The target is a WYL domain-containing protein from Chryseolinea.

Target sequence: MPLPDYDAGVITKQLYDAAQSKRVCSIQLFKETGSRVVHPYGVCRTKQNKIVIVCWQEYGYSAKSTGPGYRNLMLVECSSVKVLPRPFFVRNDFDPADPLYAEWVFHI

Starting nanobody (VHH), numbered sequentially rather than by an antibody scheme: QVQLVESGGGLVQPRGSLRLSCAASGFIDDFFVVSWYRQAPGKEREMVSTIIIRSGVTNYSDSVKGRFTISRDNAKNTVYLHMNSLKPEDTAVYYCNAENEEEDPWGQGTQVTVSS

The two are predicted to dock like this:
């Protein structure tokens, strides 16, 4: 049996589906010892030419033990996404027109 | 496993108020998020409000924003839904749900009926 493929396209598709249906996700990054539970907002190329998952993190891994908030997670560092059945409410303070975001693959 | 028990439902007149309680058999602090859902007859269950236990951050659906408040009482191991300015459209069975990495128990629900 072939090994599972880590595929940025598969992960992007999972995040797209979750954002469209407003479902919470558990995201695992390769270098982290725990997952992050987030509201997926989109996938975007930044002006520094990095591809990031734009999300609002409820809880989970944080090196600084910071509270909930927006995160830009490197897509290339993402090892898996698990779409959870719990919905989320879209925040009023999300600004997809922020100049940080050079080009969206998709956004909520 | 941890059991959740809702209470505080009942019959109330329009523009009335009601407080629902969600009591946990274990420690509510073992959970990351507690949510209230409701289901009216013939409709899909919908999420009404959430609270992130550690931070206290809350969120509400548009249909209840400004009228309902979710809160917790650390001393009583309980999460509340304070419902004000009630409307007939709020008539439903209300359920609480709690979530951590291991389990996501549900209560059996409490009926809220707002007379028309």
């Amino acid at each position: 049996m072939p090994l599972p493929d880590y595929d940025a396209g598969v992960i992007t598709k999972q995040l797209y589906d979750a954002a469209q249906s407003k479902r919470v996700c558990s995201i695992q990054l390769f270098k982290e010892t725990g997952s992050r539970v987030v509201h997926p907002y989109g996938v975007c190329r930044t002006k520094q030419n990095k591809i990031v998952i734009v999300c609002w993190q409820e809880y989970g891994y944080s090196a600084k033990s910071t509270g909930p908030g927006y995160r830009n997670l490197m897509l290339v560092e993402c090892s898996s996404v698990k779409v959870l059945p719990r919905p989320f409410f879209v925040r009023n303070d999300f600004d997809p027109a922020d100049p940080l975001y050079a080009e969206w693959v998709f956004h909520i | 496993q941890v059991q959740l028990v809702e209470s505080g439902g009942g019959l109330v007149q329009p523009r009335g108020s009601l407080r629902l309680s969600c009591a946990a058999s274990g420690f509510i602090d073992d959970f990351f998020v507690v949510s209230w859902y409701r289901q009216a007859p013939g409709k899909e269950r919908e999420m009404v409000s959430t609270i992130i236990i550690r931070s206290g951050v809350t969120n509400y659906s548009d249909s209840v924003k400004g009228r309902f408040t979710i809160s917790r009482d650390n001393a009583k191991n309980t999460v509340y839904l304070h419902m004000n300015s009630l409307k007939p459209e709020d008539t439903a069975v209300y359920y609480c749900n709690a979530e951590n990495e291991e389990e996501d128990p549900w209560g059996q629900g409490t009926q809220v009926t707002v007379s028309s």

None of these binders was made or assayed; all structures and effects on binding are computed predictions.

The first mutant carries the nanobody mutations I52V and N59A and is predicted to weaken binding greatly. In the starting design, CDR2 residue I52 lies against target W56, E58 and P68, while binder N59 meets target F89. Both mutations shorten a contacting side chain, which may leave this largely nonpolar surface poorly covered. The mutant cannot be placed reliably on the target, so its own contacts are unknown. The starting design remains the parent sequence, the best design so far and the basis for the next mutant.

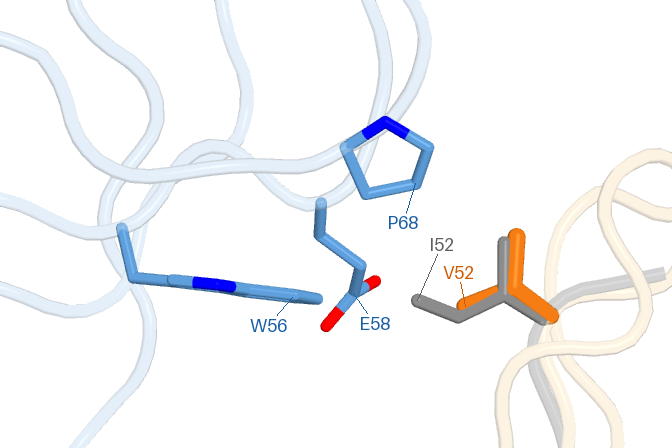
Binder mutation I52V is shown with the old side chain in gray, the new one in orange, and target W56, E58 and P68 in blue. Each close-up shows one of several predicted models, with close polar atoms joined by dashes; the text counts only contacts that most of the models share.

Combining F32K with T58S is predicted to strengthen binding. In CDR1, K32 rests against target Y59, as the phenylalanine did, while binder position 58 makes no stable contact in either form. Lysine can lay its aliphatic stem along an aromatic ring and leave its charge in solvent, which may suit this site, although the unchanged contacts do not explain the gain. Both mutations enter the parent sequence.

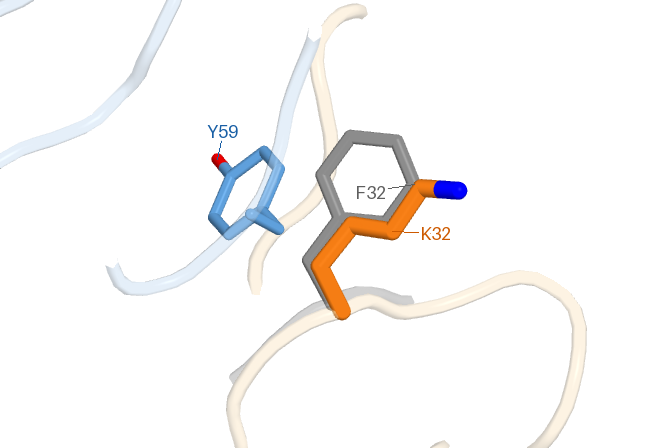
Binder mutation F32K is shown beside target Y59.

The R54G and D104S mutant is also predicted to strengthen binding. Neither position 54 in CDR2 nor position 104 in CDR3 engages the target consistently, before or after mutation. An indirect effect on loop conformation or charge distribution is possible, but the contacts offer no explanation. Both mutations are carried forward.

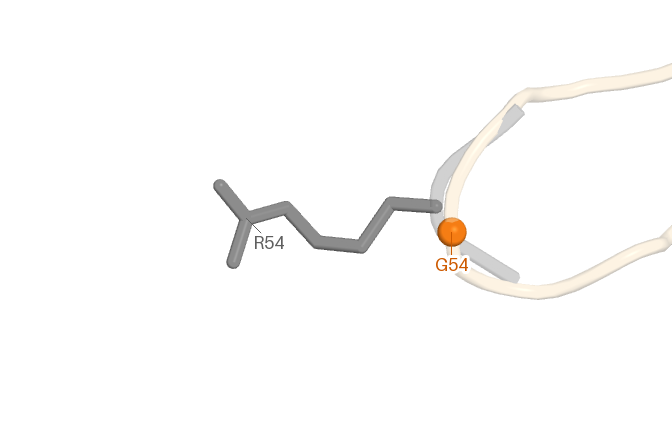
Binder mutation R54G is shown, with no target residue near enough to be drawn.

Introducing S55M and E99W is predicted to weaken binding sharply. In the parent sequence, S55 touches target P68, and CDR3 residue E99 hydrogen-bonds to target Y59 while lying against target R86 and forming a salt bridge with it. Tryptophan cannot supply that charge pairing and needs much more room. This is a plausible cause of the loss, but the mutant has no dependable modelled pose and S55M may contribute. Neither mutation is kept.

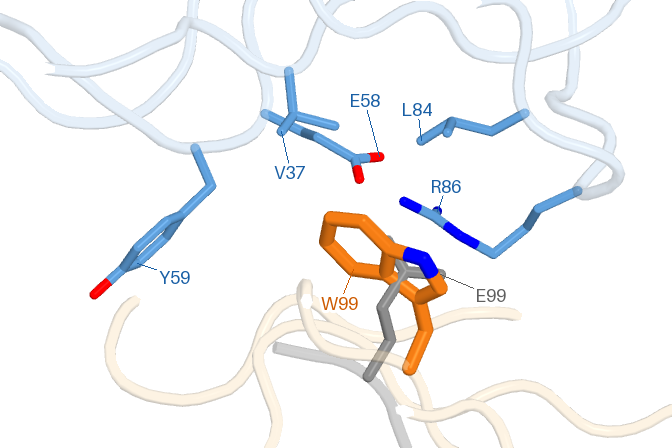
Binder mutation E99W is shown among target V37, E58, Y59, L84 and R86.

With K32Y and N100R, the prediction is for weaker binding. Binder Y32 retains the contact with target Y59, but R100 loses the marginal contact that N100 made with the same residue. Elsewhere, binder V57 separates from target P68, suggesting a small adjustment across the interface. The new side chains gain no partner in return, and the parent sequence is unchanged.

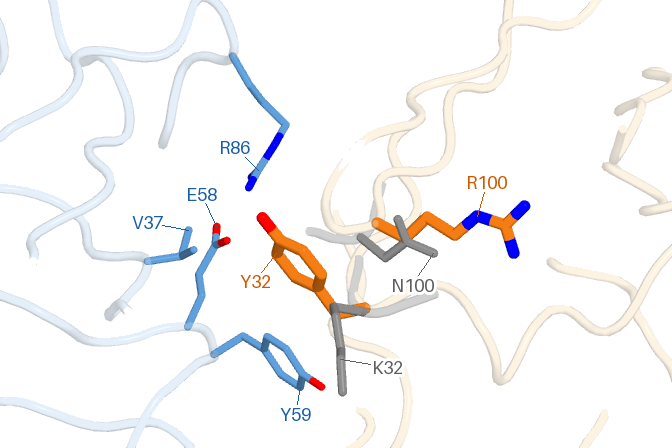
Binder mutations K32Y and N100R are shown with target V37, E58, Y59 and R86.

A mutant pairing K32W with V57F is likewise predicted to weaken binding. The tryptophan reaches target V37 as well as Y59, and binder F57 meets target W56 and P68, just as the valine did. However, binder V33 loses its contact with target Y59. The large indole may gain its extra reach at the expense of its neighbor, and both mutations are discarded.

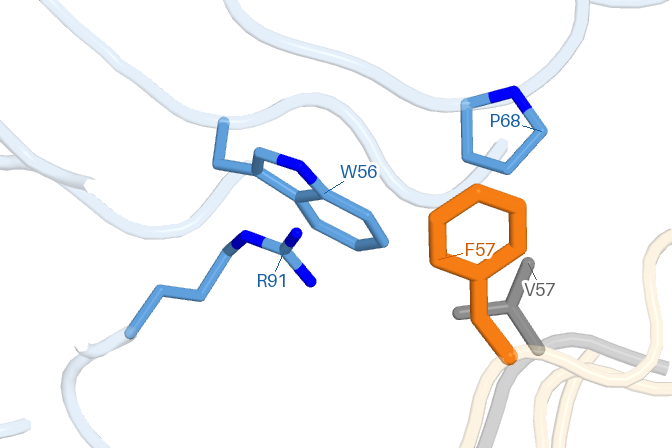
Binder mutation V57F is shown near target W56, P68 and R91.

Together, K32F and E99V are predicted to weaken binding severely. No credible bound arrangement emerges for this mutant. Valine can reproduce neither the salt bridge from binder E99 to target R86 nor its side-chain hydrogen bond to target Y59. Because binder F32 already sat against target Y59 in the starting design, loss of the glutamate is the likelier cause, in line with the E99W mutant. The parent sequence is retained.

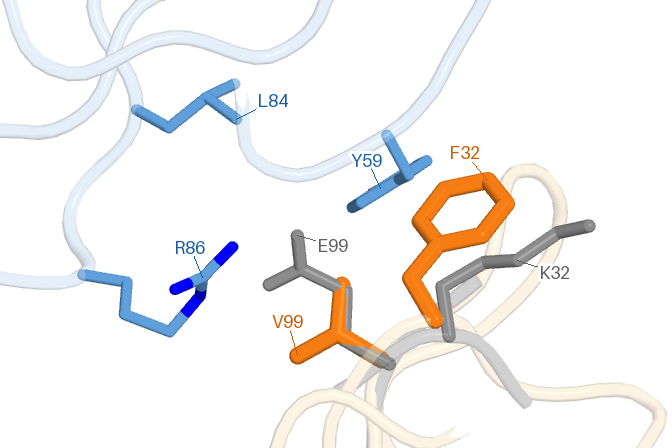
Binder mutations E99V and K32F are overlaid on the earlier design's pose, with target Y59, L84 and R86.

The combination of D29K and N59L is predicted to strengthen binding. Binder L59 keeps the contact with target F89 and adds one with target W56, which binder V57 no longer touches. A nonpolar leucine plausibly fits these aromatic rings better than a polar asparagine does. Position 29 in CDR1 has no lasting target contact in either form, although its charge reversal could act at a distance, so the gain cannot be assigned to leucine alone. Both mutations join the parent sequence.

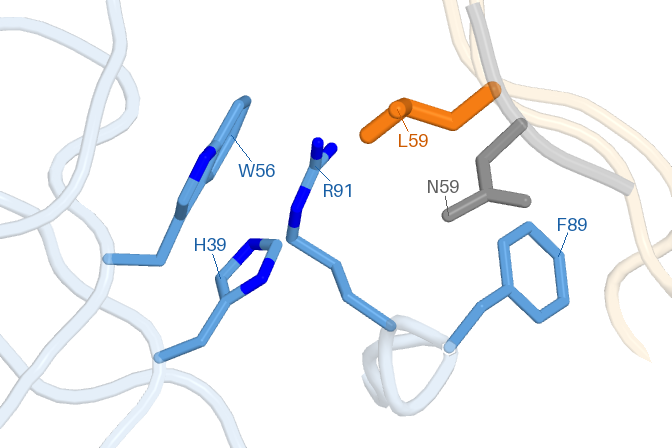
Binder mutation N59L is shown with target H39, W56, F89 and R91.

Restoring two starting residues through L59N and S104D is predicted to weaken binding substantially. Binder N59 still meets target F89 but does not reach target W56, which is consistent with a benefit from leucine spanning both rings. Binder position 104 again has no steady partner, yet the aspartate may carry an indirect cost, since its earlier removal accompanied a gain. The parent sequence keeps L59 and S104.

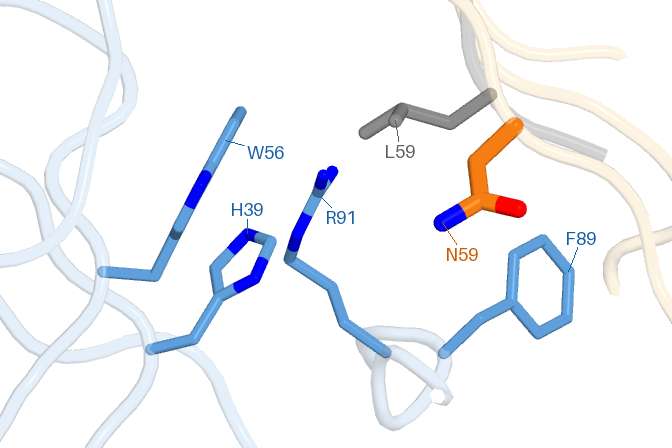
Binder mutation L59N is shown with target H39, W56, F89 and R91.

The K32M and T50F mutant is predicted to weaken binding. Methionine preserves the contact with target Y59, and in CDR2, F50 sits against target F89, which T50 only grazed. The added contact therefore does not account for the outcome. Loss of the lysine charge or crowding by the new ring could be responsible, and neither mutation is adopted.

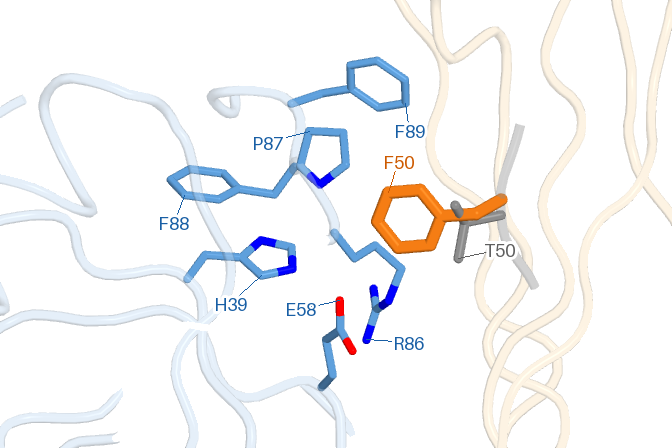
Binder mutation T50F is shown among target H39, E58, R86, P87, F88 and F89.

For V33R with S55A, binding is predicted to weaken greatly. In the parent sequence, V33 lies against target Y59 and R86, and S55 against target P68. Arginine would put a long, positively charged side chain beside target R86, inviting both crowding and repulsion, while alanine removes the serine hydroxyl. This reading is tentative because the mutant's position on the target is unresolved. The parent sequence stands.

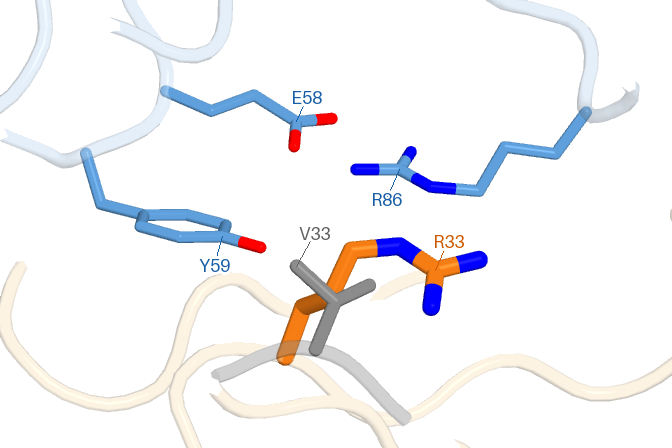
Binder mutation V33R is shown beside target E58, Y59 and R86.

Pairing V33Y with V57F is also predicted to weaken binding by a wide margin. The modelled nanobody adopts a different pose, in which Y33 hydrogen-bonds to the backbone of target I51 and lies against target I51 and V76, rather than Y59 and R86. Binder position 57 exchanges target P68 for target T12, Y16, V105 and F106. Since V57F was compatible with the original site in an earlier mutant, the bulk of Y33 is the more likely reason for the move. Both mutations are set aside.

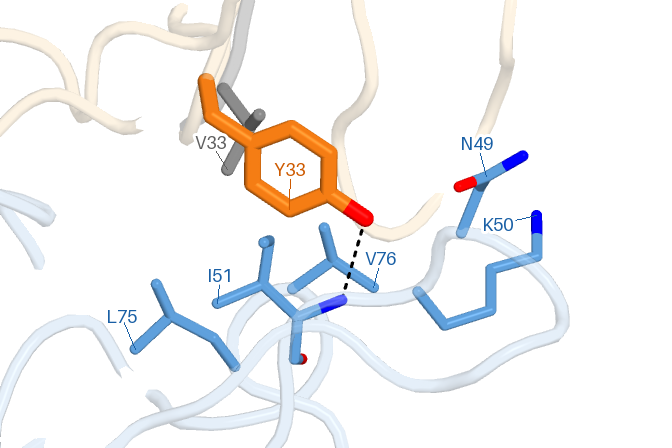
Binder mutation V33Y is shown with the old binder overlaid on the new pose, near target N49, K50, I51, L75 and V76.

The mutations S55I and E101V are together predicted to weaken binding sharply. Binder S55 contacts target P68 in the parent sequence, whereas E101 in CDR3 only brushes target Y59. Both polar residues become branched, nonpolar ones, which could crowd the proline or alter the loops. Without a trustworthy model of the mutant complex the cause remains open, and the pair is not carried forward.

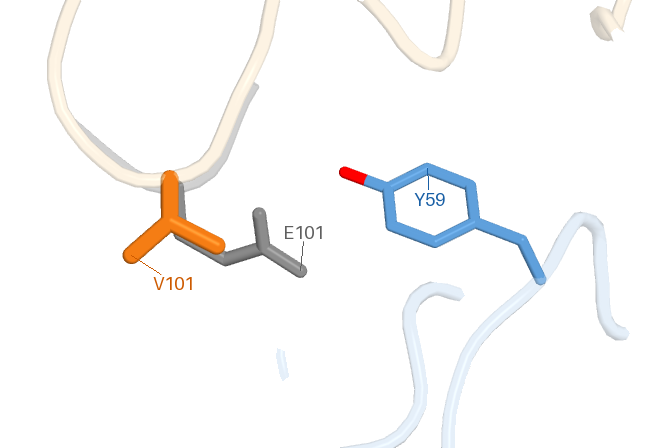
Binder mutation E101V is overlaid on the earlier design's pose, beside target Y59.

A mutant bearing S35K and L59Y is predicted to weaken binding severely. Binder S35 lies just within reach of target R86, so a lysine there could bring like charges together. Tyrosine at binder position 59 places a larger, more rigid side chain where leucine meets target W56 and F89. Either change could disrupt the fit, but no well-defined pose is available to distinguish them. The parent sequence is unchanged.

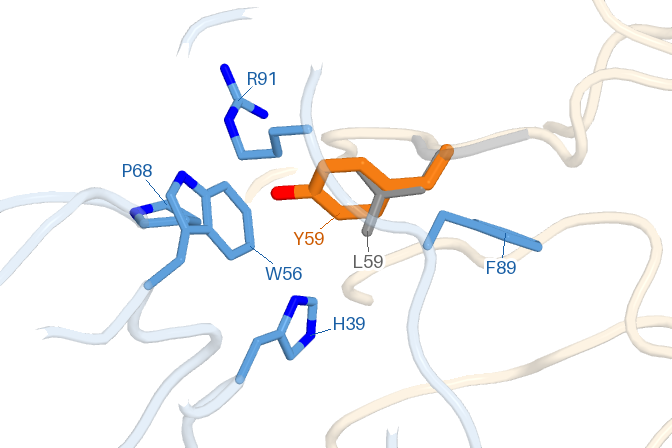
Binder mutation L59Y is overlaid on the earlier design's pose, with target H39, W56, P68, F89 and R91.

Combining V33I and S35V is predicted to weaken binding greatly. The local contacts persist, with I33 against target Y59 and R86 and V35 still only skimming target R86. In the nanobody framework, however, Y37 loses target P87 while M47 gains target F88. The small increase in bulk may shift how the framework sits on this target loop, although the contacts alone hardly explain so large a loss. Neither mutation is retained.

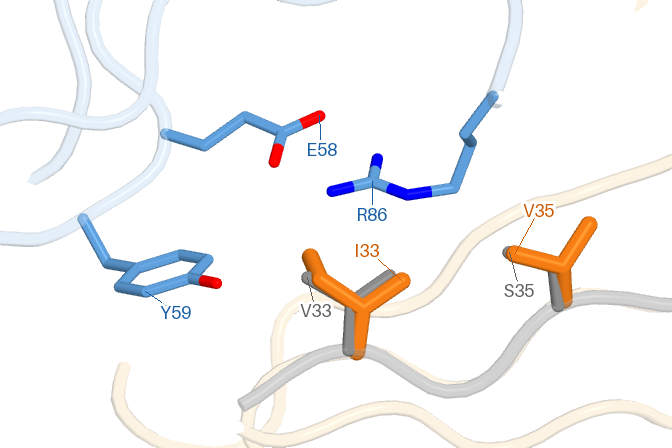
Binder mutations V33I and S35V are shown with target E58, Y59 and R86.

The S55T and L59F mutant is predicted to weaken binding substantially. Threonine maintains the contact with target P68, and binder F59 reaches target H39 in addition to W56 and F89. No lost contact explains the result. The aromatic ring may fit less comfortably than leucine, or the added methyl group at binder position 55 may be unfavorable. The parent sequence keeps S55 and L59.

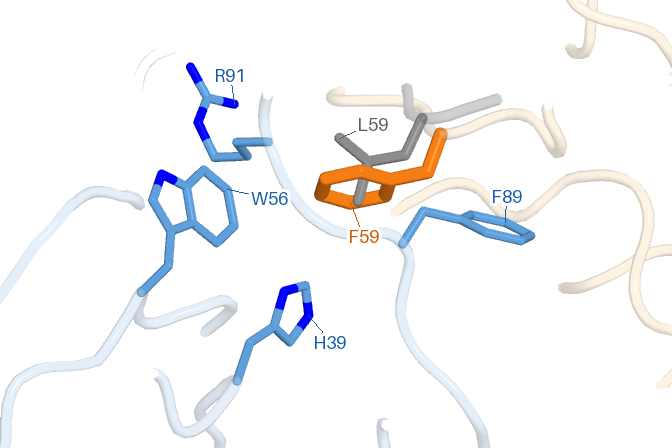
Binder mutation L59F is shown with target H39, W56, F89 and R91.

The best design overall is the parent sequence carrying D29K, F32K, R54G, T58S, N59L and D104S. It is predicted to bind far more strongly than the starting nanobody, and its interface is modelled with confidence.

Final sequence: QVQLVESGGGLVQPRGSLRLSCAASGFIKDFKVVSWYRQAPGKEREMVSTIIIGSGVSLYSDSVKGRFTISRDNAKNTVYLHMNSLKPEDTAVYYCNAENEEESPWGQGTQVTVSS

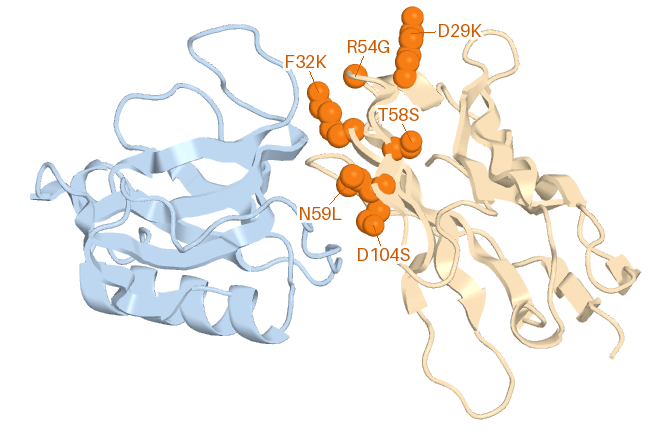
The final complex is shown with the target in pale blue, the binder in pale orange, and side chains that differ from the start as orange spheres.

The predictions favor a binder that covers target strand residues W56, E58 and Y59 together with loop residues P68, R86, P87 and F89. Around target R86, they favor an acidic side chain at binder position 99 and compact ones at positions 33 and 35, namely valine and serine. E99 keeps its salt bridge in the final design, although its earlier hydrogen bond to target Y59 is absent. Against that tyrosine, designs with lysine at binder position 32 fare better than those with an aromatic residue or methionine.

In CDR2, the favored side chains are mostly aliphatic: I52 against target W56, E58 and P68, V57 against target P68, and L59 across target W56 and F89. The small binder residue S55 also meets target P68, while framework residues Y37, M47 and S61 cover target P87 and F89. Binder K29, G54, S58 and S104 accompany predicted gains without stable target contacts. Because every mutant changes two positions, each of these single-residue preferences is an inference.

The predictions disfavor removing the charge at binder position 99, adding bulk or positive charge at positions 33 and 35, replacing S55, and shortening positions 52 and 59 together. They also argue against aromatic residues at binder positions 32, 50, 57 and 59, even where the larger side chain touches more of the target.